# Side-chain swaps in a nanobody against a bacterial glycosyl transferase domain

The target is a bacterial glycosyl transferase family 28 C-terminal domain-containing protein.

Target sequence: MIFVCVGSRKFQFNRLIEKIDELVGAGFIKDEVFAQTAATTYIPKYIESKPYLSSDEFRLYQSRADLIITHGGTGAMLGALKLGKQVIAVPRLFKYGEHSDDHQTQVAGVLENQGYLRCVLDVDELLETIERLEKNPIEKKYTNPSQVVSIIEQFIMKGS

Starting nanobody, numbered sequentially along the chain: QVQLQESGGGLVQAGGSLRLSCAASGSTFDIQDVGWYRQAPGKQRELLASIDLDGNTTYADSVKDRFTISRDNAKNTVYLQINSLKPEDTAVYYCNSYDGRIFAKRQIYWGQGTQVTVSS

In silico complex, binder last:
Amino acid sequence: MIFVCVGSRKFQFNRLIEKIDELVGAGFIKDEVFAQTAATTYIPKYIESKPYLSSDEFRLYQSRADLIITHGGTGAMLGALKLGKQVIAVPRLFKYGEHSDDHQTQVAGVLENQGYLRCVLDVDELLETIERLEKNPIEKKYTNPSQVVSIIEQFIMKGS
Amino acid sequence: QVQLQESGGGLVQAGGSLRLSCAASGSTFDIQDVGWYRQAPGKQRELLASIDLDGNTTYADSVKDRFTISRDNAKNTVYLQINSLKPEDTAVYYCNSYDGRIFAKRQIYWGQGTQVTVSS
Repeated sequence: MIFVCVGSRKFQFNRLIEKIDELVGAGFIKDEVFAQTAATTYIPKYIESKPYLSSDEFRLYQSRADLIITHGGTGAMLGALKLGKQVIAVPRLFKYGEHSDDHQTQVAGVLENQGYLRCVLDVDELLETIERLEKNPIEKKYTNPSQVVSIIEQFIMKGS
Repeated sequence: QVQLQESGGGLVQAGGSLRLSCAASGSTFDIQDVGWYRQAPGKQRELLASIDLDGNTTYADSVKDRFTISRDNAKNTVYLQINSLKPEDTAVYYCNSYDGRIFAKRQIYWGQGTQVTVSS
């Protein structure tokens, strides 16, 4: 199962949800896909989706998933990594009206550079990234949450 | 190729129990991770429980005290025991599984569904 989550933001994430739905509809993704869509305005044709999930529903989908495709929210990315899941982060970008800034790219970039997940900025690279993870899964385990948070904070402060 | 078949549904009074079965037939396909779902008329299909190949289980909180998922690998079958049934549990119940490990390219298989009707 592939679980797609976009957070609880008031902003749409049409770019991600539409791309996933297209990949399923074209037969490039054959696995079960469920998407939490929040304020996304695109209505999926092929994937199952729900705007908002209860804590129980979210936990159940995360637990069943083999791959989690998530927005670049720190809590969402770290929560998936704590469960030992394969993770692709797709940061929300200001230029597409998905967020008020581009700050998600910073945290997602740090986690990718540390080898915990793959970061995808252009959704046209998403299928290739999925295929690379299938062939070469990430084996680095998220075992020291406090150290990882400290690395993120140091990186962000250094860039200021 | 691979066909999943649900069975064990039917009409039951509130407070009753049913045992649903999910089996692969007509092939050498070994059932992998299984999800049990239900869909009531006019509602979205919902995931109720899952069991992996090693027997680890996960449940929706709404059903965890009443439903039990189990597997018998010798029979290539997964079961869903559904107890203390309520009229709200009335739905078509589905199972699914898949034919391999590759998350984007593996083929997922659904059963045809089995009707559960709970009378008050």

All structures and outcomes here are computed predictions, with no experiment behind them.

## Mutant 1

Q: What do the binder swaps Val34→Asp in CDR1 and Ala104→Glu in CDR3 do?

A: Predicted binding is far weaker, and no reliable complex emerges. Val34 only grazes target Arg64, while Ala104 rests against target Ile29 and makes backbone hydrogen bonds to Lys30 and Glu134. A glutamate there may be repelled by Glu134, though either swap could be responsible.

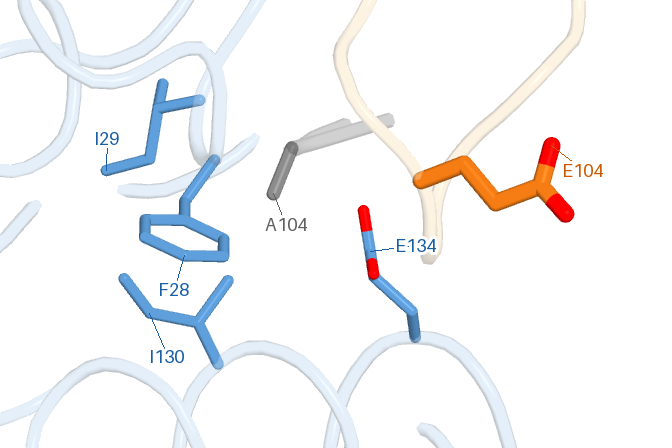
Ala104→Glu is overlaid on the earlier pose (old side chain gray, new orange), with target Phe28, Ile29, Ile130 and Glu134 in blue. These views use one predicted model apiece and draw its polar contacts as dashes; a bond that most other predictions lack is treated as absent in the text.

## Mutant 2

Q: How does the binder fare with Thr58→Met in CDR2 and Arg106→Tyr in CDR3?

A: It is much less likely to bind, by the model. Thr58 lies against target Leu60 and Ser63, and Arg106 forms salt bridges with target Asp31 and Asp66. Neutral tyrosine cannot replace those bridges, a plausible cause, although the methionine may contribute.

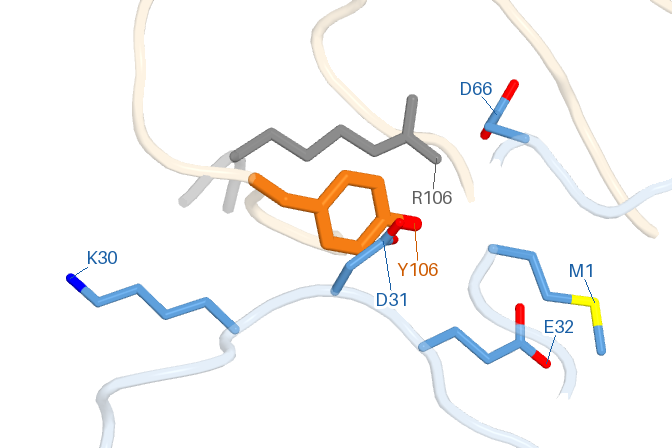
Arg106→Tyr is placed on the earlier pose near target Asp31, Glu32 and Asp66.

## Mutant 3

Q: What about binder Arg106→His alone?

A: The predicted effect is strongly negative. Histidine is shorter and mostly uncharged, so it probably cannot span target Asp31 and Asp66 as arginine does.

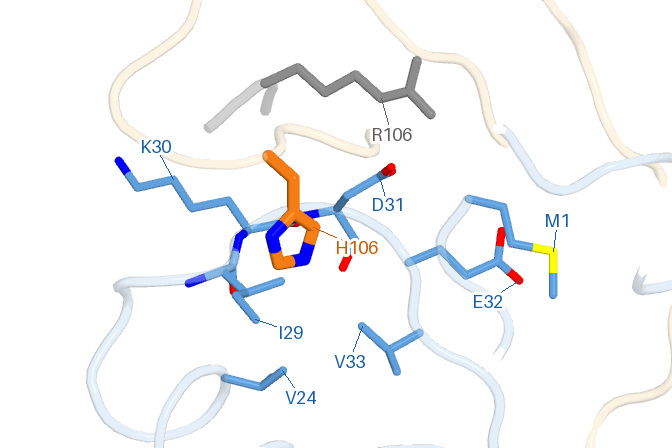
Arg106→His appears on the earlier pose with target Lys30, Asp31 and Glu32.

## Mutant 4

Q: What follows from Phe103→Tyr in the binder's CDR3?

A: The mutant is predicted to bind far worse. Phe103 nestles among target Asp66, Leu67, Gln86, Leu133 and Glu134. Tyrosine adds only a hydroxyl, suggesting that this partly hydrophobic site lacks either room or a hydrogen-bond partner for it.

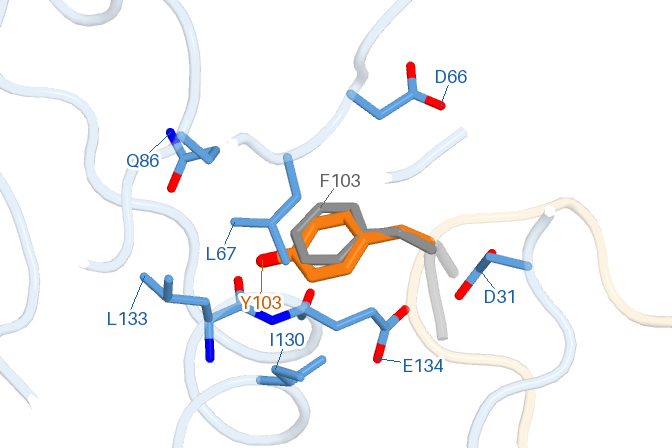
Phe103→Tyr is shown among target Asp66, Leu67, Gln86, Leu133 and Glu134.

## Mutant 5

Q: What happens when the binder's CDR3 takes Asn96→Tyr and Phe103→His?

A: Binding becomes much less likely, by the model. Asn96 hydrogen-bonds to target Glu32 and Arg64, an arrangement a bulky ring could disrupt. Histidine at 103 offers target Leu67 and Leu133 a smaller, more polar ring. The two effects cannot be separated.

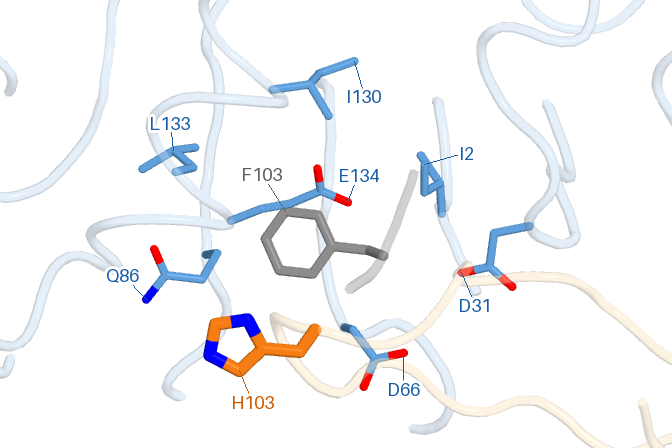
Phe103→His is overlaid on the earlier pose near target Asp66, Gln86 and Leu133.

## Mutant 6

Q: How does Arg101→Phe, also in CDR3, affect the binder?

A: Predicted binding is much weaker, with no dependable pose. Arg101 has no lasting contact with the target, so contacts do not explain this. Its charge might complement the acidic surface nearby, or it might help shape the loop.

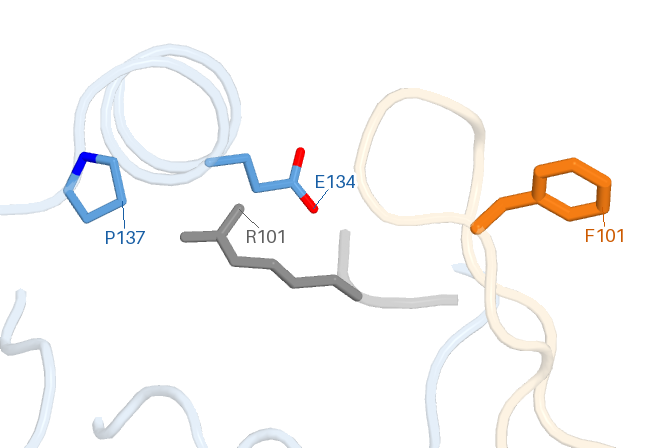
Arg101→Phe is placed on the earlier pose with target Glu134 and Pro137.

## Mutant 7

Q: What is the effect of Gly35→Tyr in the binder's CDR1?

A: The predicted effect is large and negative. Gly35 just brushes target Arg64. With no side chain, glycine fits where a ring would probably crowd that arginine or neighbouring binder residues.

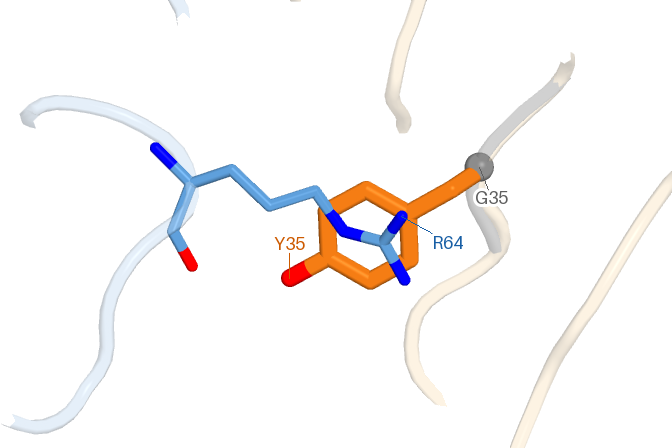
Gly35→Tyr appears on the earlier pose beside target Arg64.

## Mutant 8

Q: What if the binder carries Gly35→Tyr and Phe103→Tyr together?

A: It is predicted to bind far worse. Each swap is damaging alone, and neither rescues the other. The suspected crowding at target Arg64 and poor fit near Leu67 and Leu133 presumably persist.

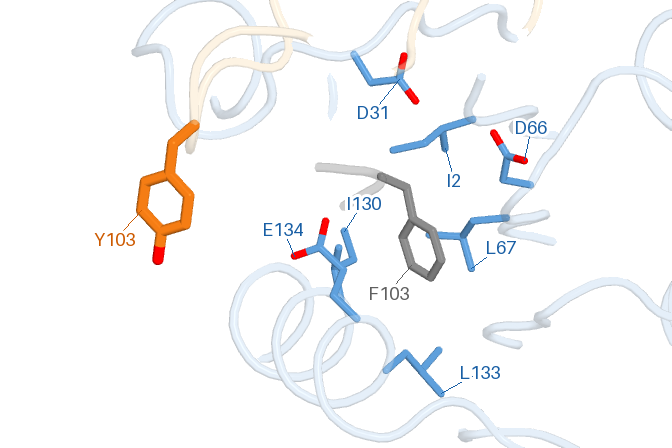
Phe103→Tyr is overlaid on the earlier pose among target Leu67, Ile130 and Leu133.

## Mutant 9

Q: How do Phe103→Leu and Ile108→Leu in the binder's CDR3 fare?

A: By the model, this mutant is far less likely to bind. Leucine at 103 stays hydrophobic but lacks the broad ring that meets target Leu67 and Leu133. At 108, it shifts the branch point of a side chain resting on target Asp31 and Glu32. Either change of shape could matter.

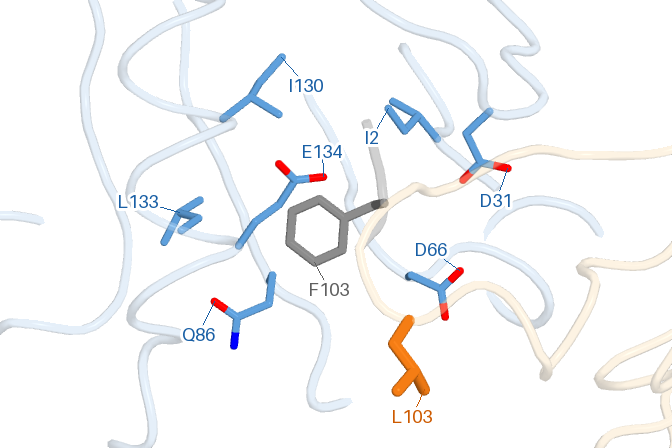
Phe103→Leu is placed on the earlier pose near target Gln86, Ile130 and Leu133.

## Mutant 10

Q: What does Lys105→His in the binder's CDR3 do?

A: Predicted binding is far stronger, and this mutant replaces the starting design as the running best. Lys105 holds target Glu134 only through its backbone. His105 keeps that bond, adds a side-chain hydrogen bond to Glu134 and lies against both Glu131 and Glu134. A compact polar ring seems to suit this helix better than a flexible charged chain.

Elsewhere, binder Tyr98 gains hydrogen bonds to target Glu32, Arg64 and the Met1 backbone, while binder Tyr37 loses its packing against Glu32.

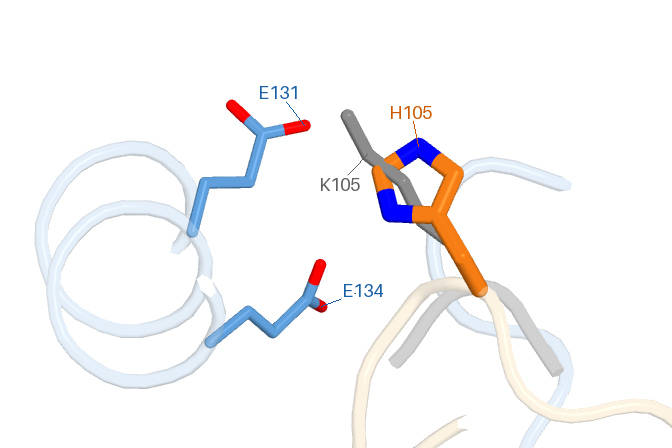
Lys105→His is shown with target Glu131 and Glu134.

## Mutant 11

Q: With His105 in place, what do binder Ala104→Val and Gln107→Arg do in CDR3?

A: The mutant is predicted to bind better, and both swaps join the running best. Val104 trades alanine's closer contacts for light touches across a patch including target Phe28, Ile29, Leu127 and Ile130, which may suit its larger hydrophobic surface. Gln107 grazes target Lys30, whereas Arg107 finds no steady partner.

Among other shifts, the backbone of binder Asp33 gains a hydrogen bond to target Arg64, and His105 loses its packing on target Glu131. Neither swap can be credited alone.

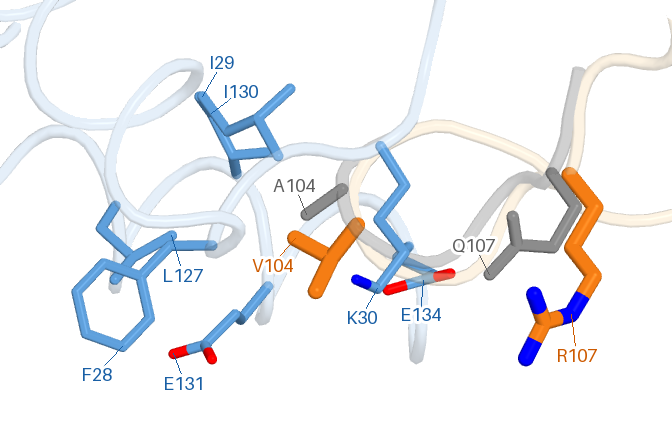
Ala104→Val and Gln107→Arg are shown with target Phe28, Ile29, Lys30, Leu127 and Ile130.

## Mutant 12

Q: How does the binder respond to Gly35→Asn and Asn96→Pro?

A: The predicted effect is sharply negative, leaving no trustworthy pose. Proline cannot reproduce Asn96's hydrogen bonds to target Glu32 and Arg64, and it constrains the backbone. Asparagine at 35 may also crowd Arg64, so the cause is unresolved.

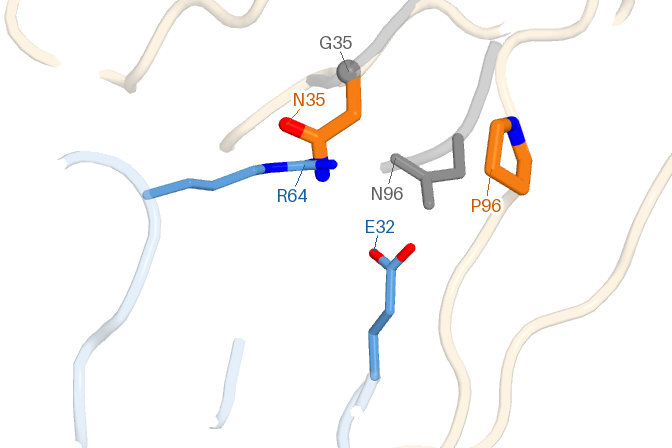
Asn96→Pro and Gly35→Asn are overlaid on the earlier pose near target Glu32 and Arg64.

## Mutant 13

Q: What comes of binder Thr58→Ile and Ile108→Val?

A: Predicted binding is stronger, making this the running best. Ile58 still meets target Ser63 but no longer Leu60, and the smaller Val108 keeps the contacts with target Asp31 and Glu32.

Binder Asp33 exchanges its backbone bond to target Arg64 for a salt bridge, and binder Leu47 settles against the same arginine. The backbone of binder Tyr59 bonds to target Arg59, while Phe103 loses contacts with target Ile2 and Lys30. The gain may reflect a reseating of the interface, caused by either swap or both.

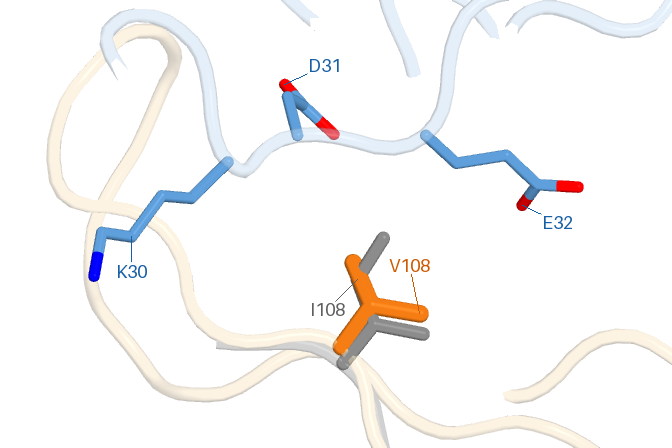
Ile108→Val is shown beside target Lys30, Asp31 and Glu32.

## Mutant 14

Q: What does Tyr98→His in the binder's CDR3 change?

A: The mutant is less likely to bind, by the model. Tyr98 both touches and hydrogen-bonds to target Met1, Glu32 and Arg64. His98 holds none of them, probably because it is too short, and binder Asp33 also loses its salt bridge to Arg64.

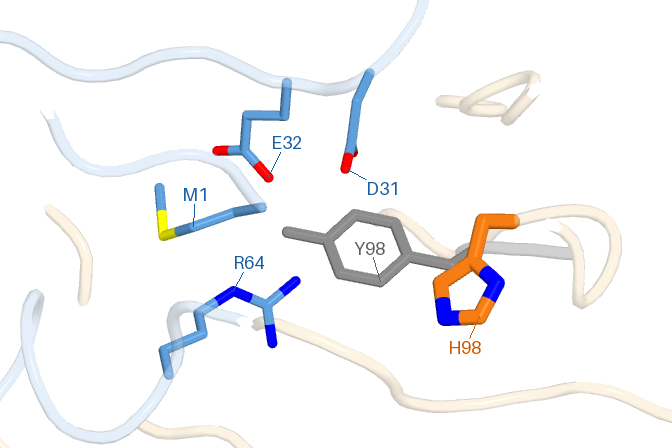
Tyr98→His is shown with target Met1, Asp31, Glu32 and Arg64.

## Mutant 15

Q: How do binder Val34→Met in CDR1 and Tyr59→Leu in CDR2 compare with the running best?

A: Predicted binding is about the same, and neither swap is kept. Met34 skims target Arg64 just as valine does. Leu59 preserves the hydrogen bond to target Arg59, which uses the binder's backbone and so need not depend on the side chain.

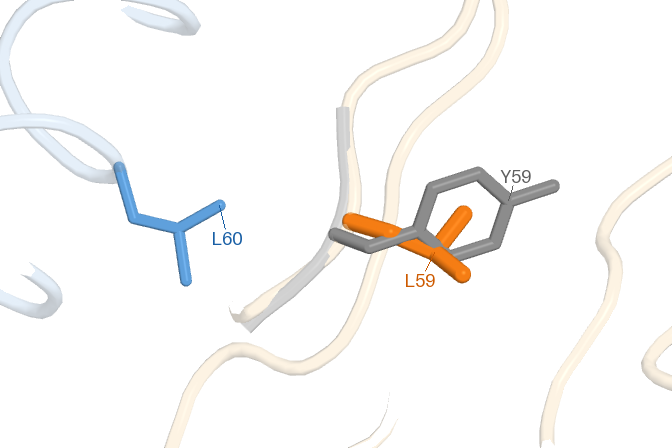
Tyr59→Leu is shown with target Leu60.

## Mutant 16

Q: What about binder Thr28→Asn in CDR1 with Ile102→Gly in CDR3?

A: The predicted effect is roughly neutral, so the running best stands. Position 28 has no steady target contact either way. Gly102 gives up most of isoleucine's contact with target Glu134, but the backbones of binder Phe103 and His105 gain hydrogen bonds to it. These may offset that loss and the reduced contact with target Glu32 and Arg64.

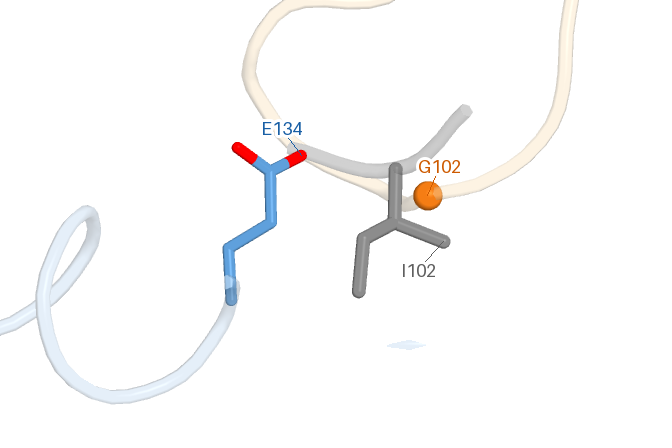
Ile102→Gly is shown beside target Glu134.

## Mutant 17

Q: What results from binder Gly35→Tyr with Arg106→Lys?

A: This mutant is predicted to bind far worse. Lysine keeps the positive charge but may not bridge target Asp31 and Asp66 as arginine does. However, tyrosine at 35, near target Arg64, is already damaging alone, so lysine's own effect is unknown.

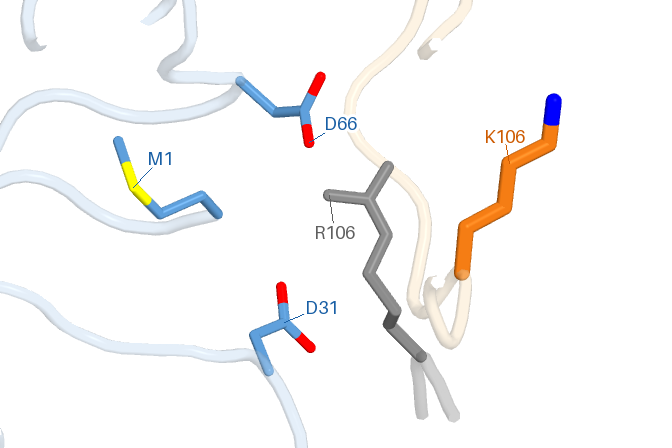
Arg106→Lys is overlaid on the earlier pose near target Met1, Asp31 and Asp66.

## What this target wants

The best design overall is mutant 13, carrying Thr58→Ile, Ala104→Val, Lys105→His, Gln107→Arg and Ile108→Val. It is predicted to bind far better than the start, with a confidently modelled interface.

Final sequence: QVQLQESGGGLVQAGGSLRLSCAASGSTFDIQDVGWYRQAPGKQRELLASIDLDGNTIYADSVKDRFTISRDNAKNTVYLQINSLKPEDTAVYYCNSYDGRIFVHRRVYWGQGTQVTVSS

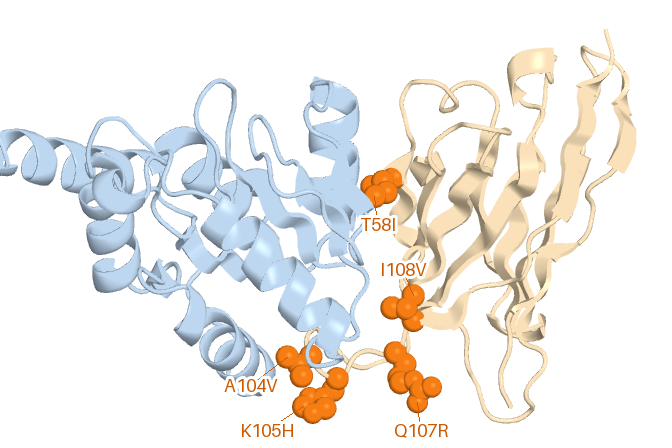
The final complex shows the target in pale blue, the binder in pale orange and the changed side chains as orange spheres.

The predictions favor a binder whose CDR3 carries much of the interface: phenylalanine at 103 against target Leu67, Ile130 and Leu133, histidine at 105 bonding to target Glu134, and arginine at 106 bridging target Asp31 and Asp66. Small hydrophobic residues suit 108 and 104, whose backbone bonds to target Lys30 and Glu134 in the final complex.

Around target Glu32 and Arg64, they favor a polar network of binder Tyr37, Asn96 and Tyr98, with Asp33 pairing with the arginine. The binder's framework adds Leu47 against target Leu60 and Tyr61, and Asp61 in a salt bridge with target Arg59.

Binder positions 28, 59 and 102 appear tolerant, as does 34 for methionine. The predictions argue against bulk at 35, a hydroxyl on the ring at 103, a shorter ring at 98, and giving up arginine at 101 or 106.